Q: The target is bL9, a protein of the large ribosomal subunit from Bacillota, or possibly one domain of it. Its sequence is: MKVILLQDVKNVGKKNEVIEVSDGYANNFLIKKGLAVAQTKGTLNELNKLKEEERKRDIQNREQAMQLKEKLKNIHLLFEEPAGKEGKLHHAITAKMIEEQLKNQYGIVIDKKNIKNFVPLKAVGEAIFEVVLYKDITAKIEIEVIEKHN

The starting design is a 91-residue minibinder: DLIEEALEEFMEEMAKYMLLAAKAADKKMLEAVEKALEKFEKSFEAFKRLYRYIKRAGVSRKHQDQADILYEAYKNAEKLIKKKIEELRAQ

Structure prediction before any mutation:
């Protein structure tokens, strides 16, 4: 019997996959548990619609991420902050501050949680952070912290 | 066989609303998941009427077993969709 999986099933298959299994396994486990449905013309049509929409959405998201990557390539995020001896900042620059500064100065929206391996900046100088924009598409954020005068 | 055809139609209807609910949940569209659940539950109520007929009418053992499997599938699928709604509401 062919079935369409409605979620990942360990050692069986992945969500939206069509698999062939014994009738007993399909009926008494997969279908009964709500993990799969029988493959019919109607259920296959709904699955194909879902797959097509996911593919279109993935393409759109990749295009948007690549456009954002190009925008980030052309910017240099500047922070002017009070600093003490040896260039130590009085207040570390957080991921939230980077998120806000990108939005305020360049109108660029990113999610601070997607900044990879972030460590708050505690001194003047240059830093580069990577941000995940979509799946395998990443970009670099170039940051410079300088001492504020006055 | 009218009973087998009816059971297949309910299986397809259940699957349709499960797939729609899963798609809406992936997009975090709470209202769309709730609408899919509403249609799913109407389908389940209609199926329960067929199920009661099958259990009372002395139909074949095959039809009774198929109906039992579909009944449990409806119950478990309803629980899964409701759990997803609760998760989306908590965000």
């Amino acid at each position: 019997m062919k079935v369409i999986l409605l979620q990942d099933v360990k050692n069986v298959g992945k969500k939206n996959e069509v698999i062939e299994v014994s009738d007993g396994y399909a009926n008494n486990f997969l279908i009964k548990k709500g993990l799969a449905v029988a493959q019919t013309k109607g259920t296959l049509n709904e699955l194909n619609k879902l797959k097509e929409e996911e593919r279109k959405r993935d393409i759109q998201n990749r295009e948007q991420a690549m456009q954002l990557k190009e925008k980030l390539k052309n910017i240099h995020l500047l922070f002017e902050e009070p600093a003490g001896k040896e260039g130590k900042l009085h207040h570390a620059i957080t991921a939230k501050m980077i998120e806000e500064q990108l939005k305020n100065q360049y109108g660029i929206v990113i999610d601070k949680k997607n900044i990879k391996n972030f460590v708050p900046l505690k001194a003047v100088g240059e830093a580069i952070f990577e941000v995940v924009l979509y799946k395998d598409i990443t970009a670099k954020i170039e940051i410079e912290v300088i001492e504020k005068h006055n | 066989d009218l009973i087998e055809e009816a059971l297949e139609e309910f299986m397809e209807e259940m699957a349709k609303y499960m797939l729609l609910a899963a798609k809406a949940a992936d997009k975090k569209m709470l209202e769309a998941v709730e609408k899919a659940l509403e249609k799913f539950e109407k389908s389940f109520e209609a199926f329960k009427r067929l199920y009661r007929y099958i259990k009372r009418a002395g139909v074949s053992r095959k039809h009774q077993d198929q109906a039992d499997i579909l009944y449990e599938a409806y119950k478990n699928a309803e629980k899964l969709i409701k759990k997803k709604i609760e998760e989306l509401r908590a965000q």

Where does it sit?

A: On a largely helical surface, where the target's nonpolar Leu6, Ile31, Val37 and Leu50 lie among polar and charged residues. Every structure and outcome here is a computational prediction, not an assay result.

Q: Each round alters the working design, the best binder so far. Met18, in its first helix, rests on target Leu6 and Gly34. Does M18F make a better, worse or equivalent binder?

A: A worse one, by prediction, so Met18 stays. The variant has no reliable placement. A rigid ring may fit this spot less well than flexible methionine.

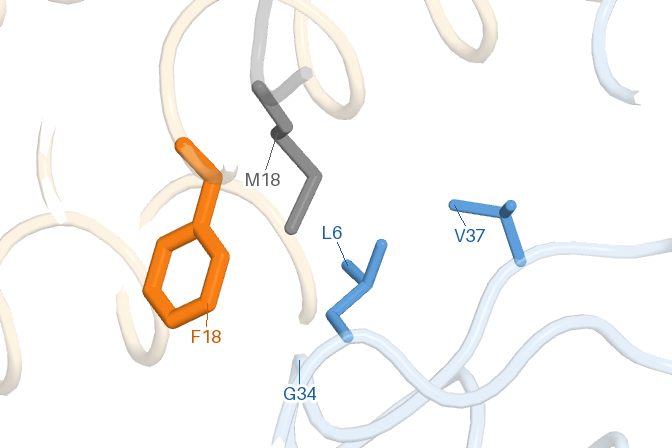
M18F near target Leu6, Gly34 and Val37, with the old side chain gray, the new one orange and target residues blue. Each close-up shows one of several predicted models, with close polar atoms joined by dashes; a bond that most other predictions lack is treated as absent in the text.

Q: Next door, binder Leu19 also touches target Leu6. Imagine changing only L19V: how would affinity compare?

A: It is predicted to be lower, and the swap is dropped. The pose is uncertain, but valine is shorter and less suited to helices, and either could matter.

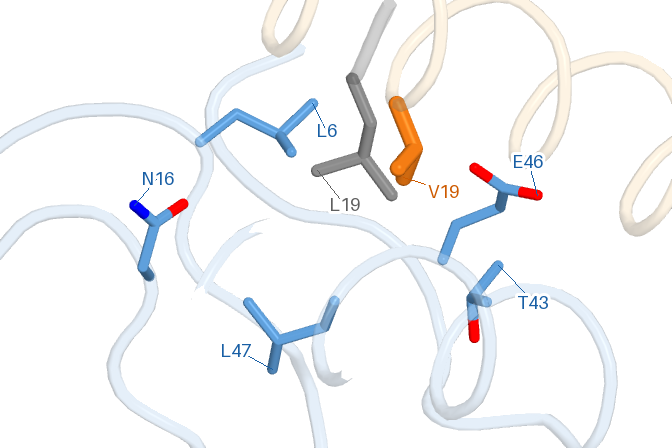
L19V near target Leu6, Asn16, Thr43, Glu46 and Leu47.

Q: Further along that helix, Lys23 lies against target Leu50 and forms a salt bridge with Glu53. What does K23I do to binding strength?

A: Predicted strength increases, and K23I enters the working design. Ile23 keeps target Leu50 without the salt bridge. Binder Ala73 gains target Lys32, while binder Leu19 leaves target Leu6. A nonpolar side chain probably suits the surface around Leu50 better.

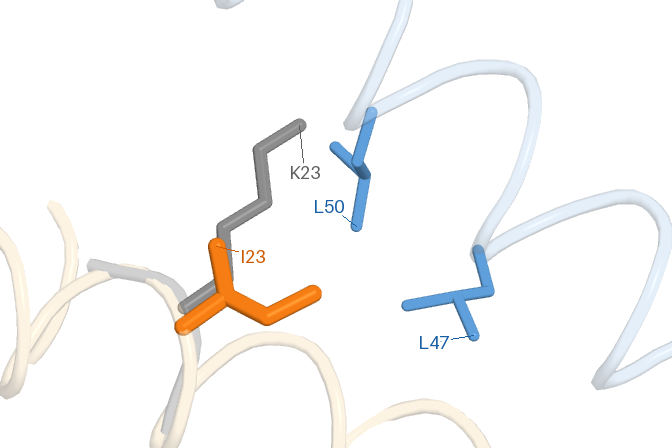
K23I near target Leu47 and Leu50, with the old binder laid onto the new pose.

Q: Binder Leu19 now leans on target Leu47. Does L19D impair binding?

A: Yes, predicted binding is severely impaired, so leucine stays. No dependable pose emerges. The likely cost is pushing a charge, which prefers water, against a nonpolar patch.

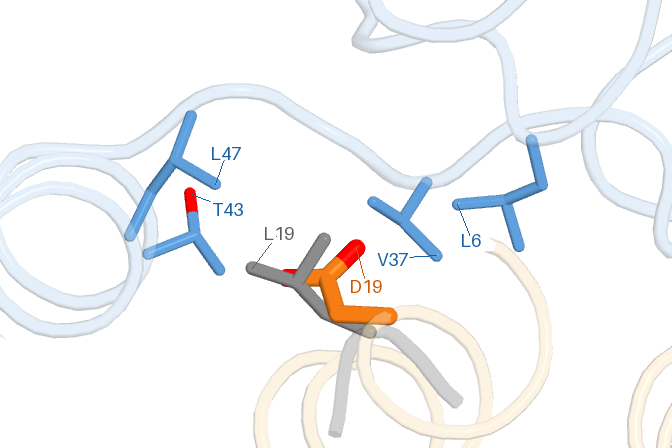
L19D laid onto the earlier design's pose, near target Leu6, Val37, Thr43 and Leu47.

Q: Take that same Leu19 with third-helix Asn76, which hydrogen-bonds to the target's Lys32 backbone and touches its Lys33. Does L19M/N76Y sacrifice strength?

A: Yes, a great deal in the prediction, and neither swap is kept. The variant cannot be placed with confidence. Methionine may fit poorly, or bulky tyrosine may break the hydrogen bond, but this round cannot separate them.

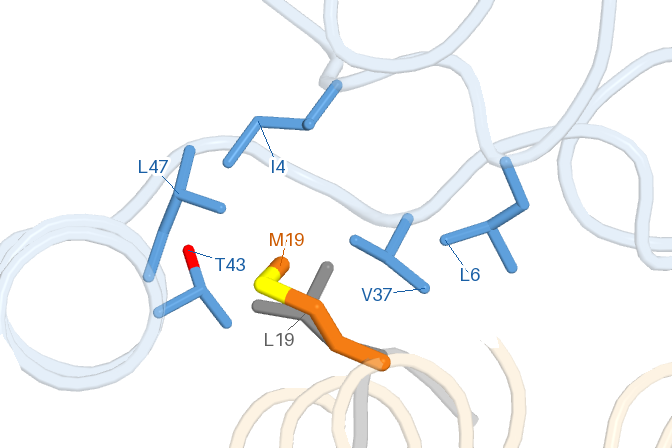
L19M near target Ile4, Leu6, Val37, Thr43 and Leu47.

Q: Binder Ala15, in the first helix, sits against target Val37. Is A15E better, worse or equivalent?

A: Far worse, as modelled, and it is discarded. There is no trustworthy pose to inspect, but such a close approach probably leaves no room for a long, charged side chain.

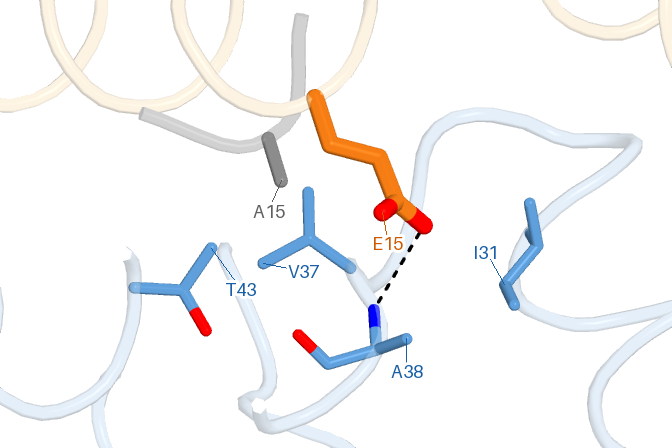
A15E near target Ile31, Val37, Ala38 and Thr43.

Q: In the binder's third helix, Leu80 touches target Gly34. With only L80H changed, how would affinity compare?

A: Expected affinity is roughly unchanged, so Leu80 remains. Histidine keeps that contact and hydrogen-bonds to the target's Lys33 backbone. The new bond may merely replace one with water.

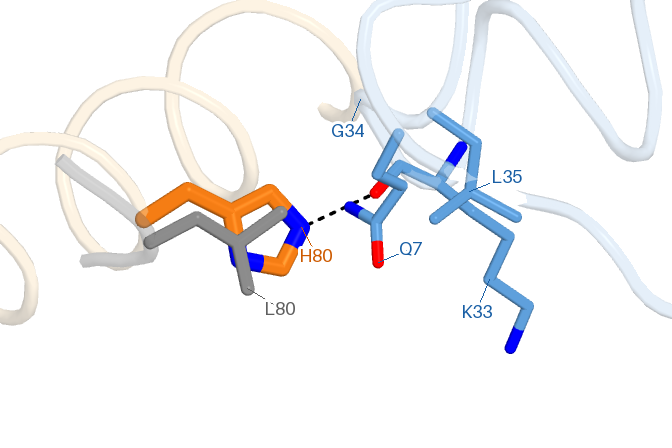
L80H near target Gln7, Lys33, Gly34 and Leu35.

Q: Binder Ile23 rests on target Leu50. What is the impact of I23F?

A: Computed binding strength increases, and Phe23 is carried forward. Its ring reaches target Asn16, Leu47, Leu50, Lys51 and Glu54. Binder Glu12 adds a hydrogen bond to the target's Gly42 backbone, and binder Leu19 gains target Leu6 and Val37. Broader packing seems to outweigh the losses, which include binder Asp26's salt bridge to target Lys15.

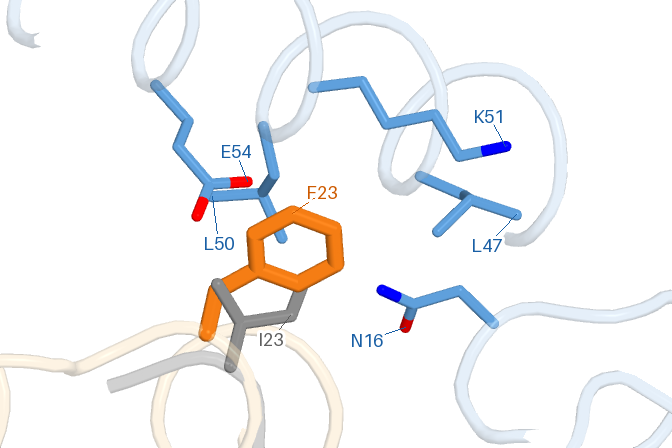
I23F near target Asn16, Leu47, Leu50, Lys51 and Glu54.

Q: The binder's first-helix Glu12 hydrogen-bonds to target Thr40 and Gly42, and its third-helix Ala73 touches target Ile31. Does E12K/A73L impair binding?

A: Yes, heavily by prediction, and the pair is dropped. Leu73 still meets target Ile31, but Lys12 finds no lasting partner, and binder Lys16 loses target Glu46. The missing hydrogen bonds are a plausible cause, though neither swap is isolated.

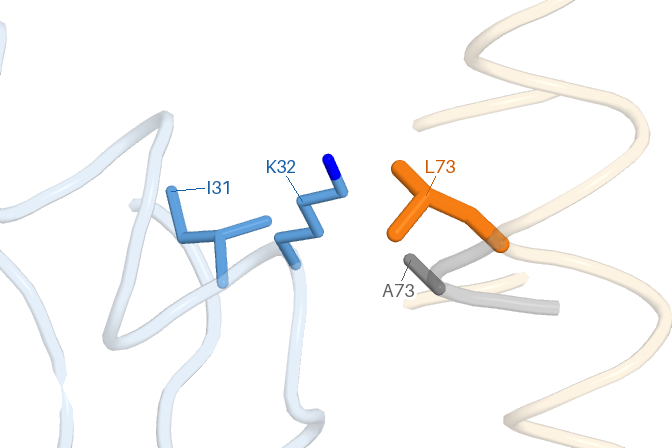
A73L near target Ile31 and Lys32.

Q: Back to binder Leu80, against target Gly34. Does L80K sacrifice strength?

A: No, modelled strength is preserved, though without a gain the working design stands. Lysine retains the contact and hydrogen-bonds to target Gln7. As with histidine, this suggests a tolerant position where an extra polar bond earns little.

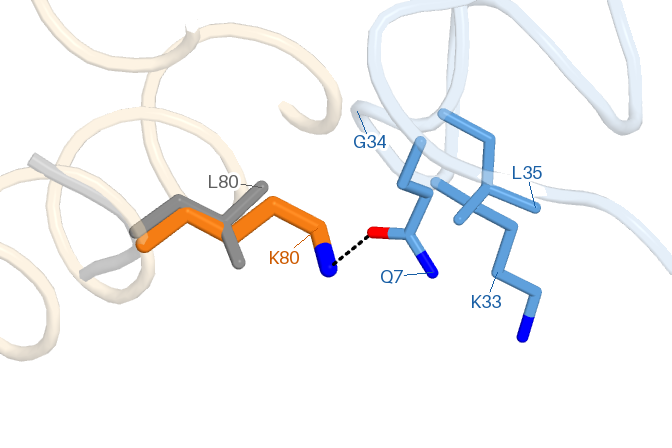
L80K near target Gln7, Lys33, Gly34 and Leu35.

Q: In the binder's first helix, Ala15 meets target Val37, and Leu20 only grazes target Leu50. Is A15G/L20K better, worse or equivalent?

A: Better, as predicted, and both swaps join the working design. Gly15 just brushes target Val37 and Thr43, while Lys20 lies along target Glu46 and Leu50. Binder Met11, Glu12 and Leu19 gain packing against target Ala38, Thr40 and Ile4, respectively. Glycine may let the helix settle closer, and lysine offers both a nonpolar stem and a positive tip near glutamate. Either or both could be responsible.

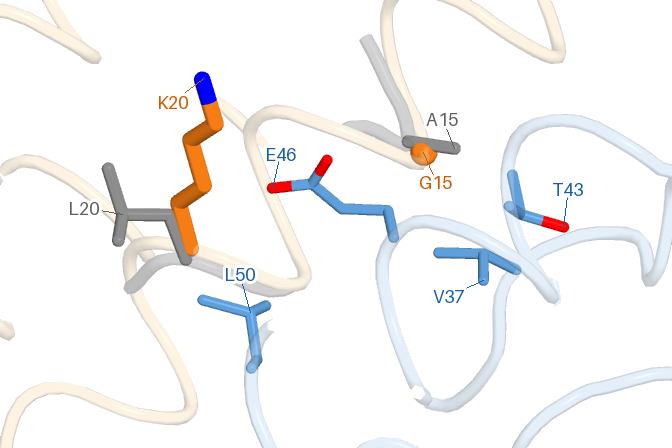
A15G/L20K near target Val37, Thr43, Glu46 and Leu50.

Q: Binder Phe23 spans the patch around target Leu50, and binder Ala73 touches target Ile31. Imagine F23I/A73M: how would affinity compare?

A: Predicted affinity is lower, so neither is adopted. Ile23 holds only target Leu50, while Met73 reaches target Asn27, Ile31 and Lys32. Losing the ring probably costs more than methionine returns, consistent with the earlier I23F round.

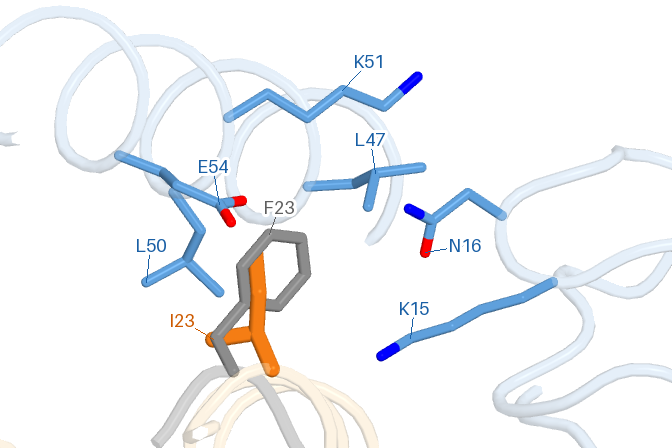
F23I near target Lys15, Asn16, Leu47, Leu50, Lys51 and Glu54.

Q: The binder's first-helix Met14 scarcely reaches target Ile31, where binder Ala73 rests. What does M14L/A73L do to binding strength?

A: It is essentially unaffected in the prediction, and the working design stays. Leu14 makes no persistent contact. Leu73 adds target Lys32, but binder Ala22 loses a backbone hydrogen bond to target Lys15, so gains and losses may cancel. Tolerance of Leu73 here points toward E12K as the earlier problem, although the backgrounds differ.

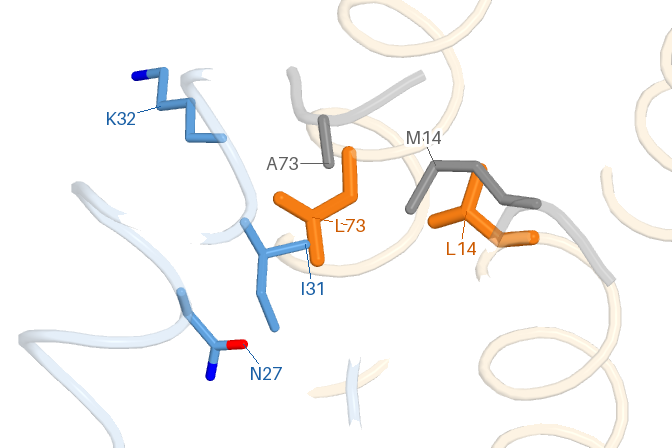
M14L/A73L near target Asn27, Ile31 and Lys32.

Q: Binder Glu12 packs against and hydrogen-bonds to target Thr40 and Gly42. In the binder's third helix, Glu72 touches target Lys32. Does E12T/E72W impair binding?

A: No, predicted binding is about the same, and the pair is not kept. Thr12 still bonds to target Thr40 and touches Gly42, while Trp72 rests on target Lys32. Position 12 may need a suitable hydrogen-bonding group more than a negative charge.

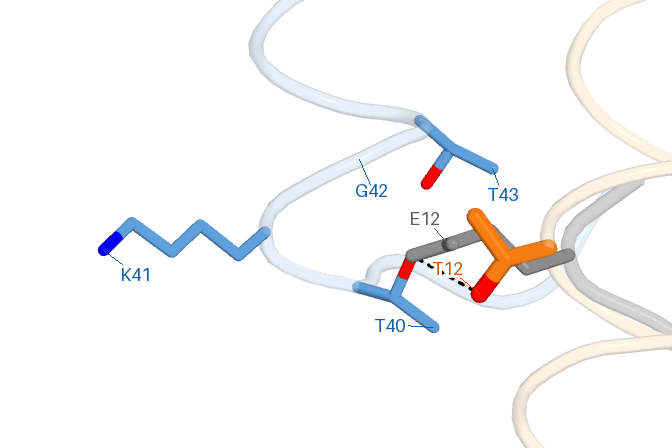
E12T near target Thr40, Lys41, Gly42 and Thr43.

Q: Met11, in the binder's first helix, contacts target Ala38. Does M11H sacrifice strength?

A: No, computed strength holds level, and Met11 stays. Histidine touches target Ile31 and Ala38 and hydrogen-bonds to the latter's backbone, while binder Leu19 loses target Val37. The contacts alone do not explain the lack of gain.

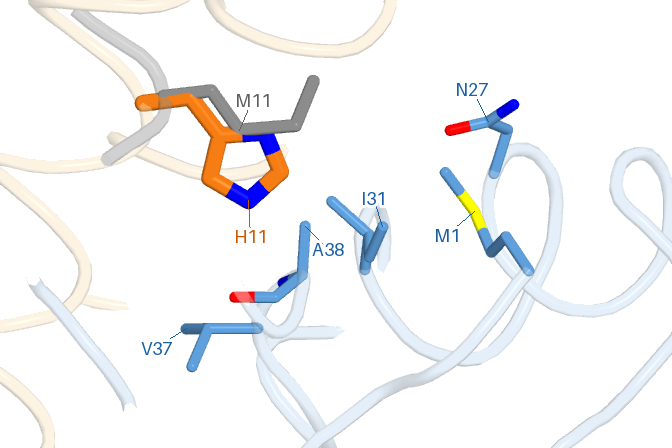
M11H near target Met1, Asn27, Ile31, Val37 and Ala38.

Q: Binder Leu19 now nestles among target Ile4, Leu6, Val37, Thr43, Glu46 and Leu47. Is L19A better, worse or equivalent?

A: Worse, by prediction, so leucine is retained. Alanine reaches only target Thr43 and Glu46, and binder Glu12 loses its hydrogen bonds to the target. The small side chain probably leaves the nonpolar pocket unfilled.

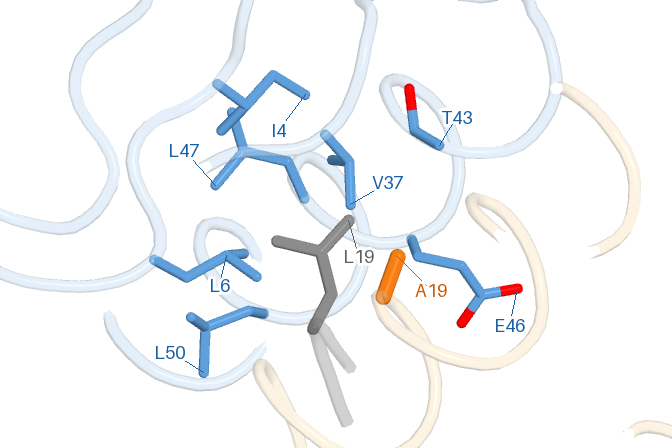
L19A near target Ile4, Leu6, Val37, Thr43, Glu46, Leu47 and Leu50.

Q: Which design comes out best overall?

A: The one carrying A15G/L20K/K23F, which has a confidently modelled interface and is predicted to bind far better than the start: DLIEEALEEFMEEMGKYMLKAAFAADKKMLEAVEKALEKFEKSFEAFKRLYRYIKRAGVSRKHQDQADILYEAYKNAEKLIKKKIEELRAQ

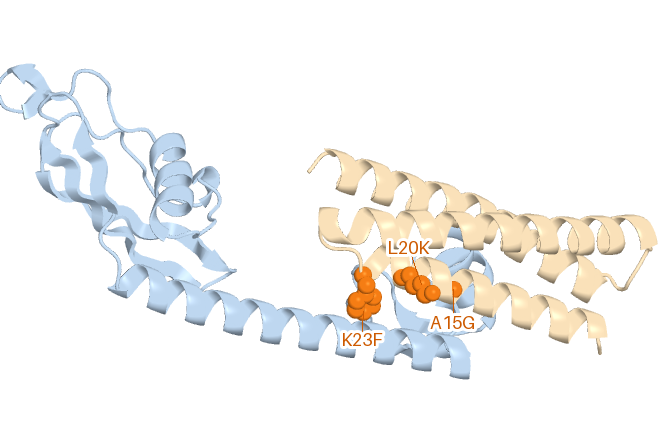
The final complex, with the target pale blue, the binder pale orange and side chains that differ from the start as orange spheres.

Q: So what does this target want from a binder?

A: The predictions favor a first helix with well-fitted nonpolar side chains: Met18 against target Leu6, Gly34 and Val37, Leu19 in the pocket lined by target Ile4, Leu6, Val37 and Leu47, and aromatic Phe23 across the patch around target Leu50. They also favor tiny Gly15 together with Lys20, and apparently a residue at binder position 12 that can hydrogen-bond to target Thr40.

The binder's third helix adds Ile69, Glu72, Ala73, Asn76 and Leu80 along the target's Asn27 to Gly34 stretch, where extra contacts bring no evident predicted gain. The predictions argue against a long, charged residue at binder position 15, phenylalanine at 18, and shorter or charged replacements for Leu19. Lysine at 12 and tyrosine at 76 are also suspect, though each appears only in a paired swap.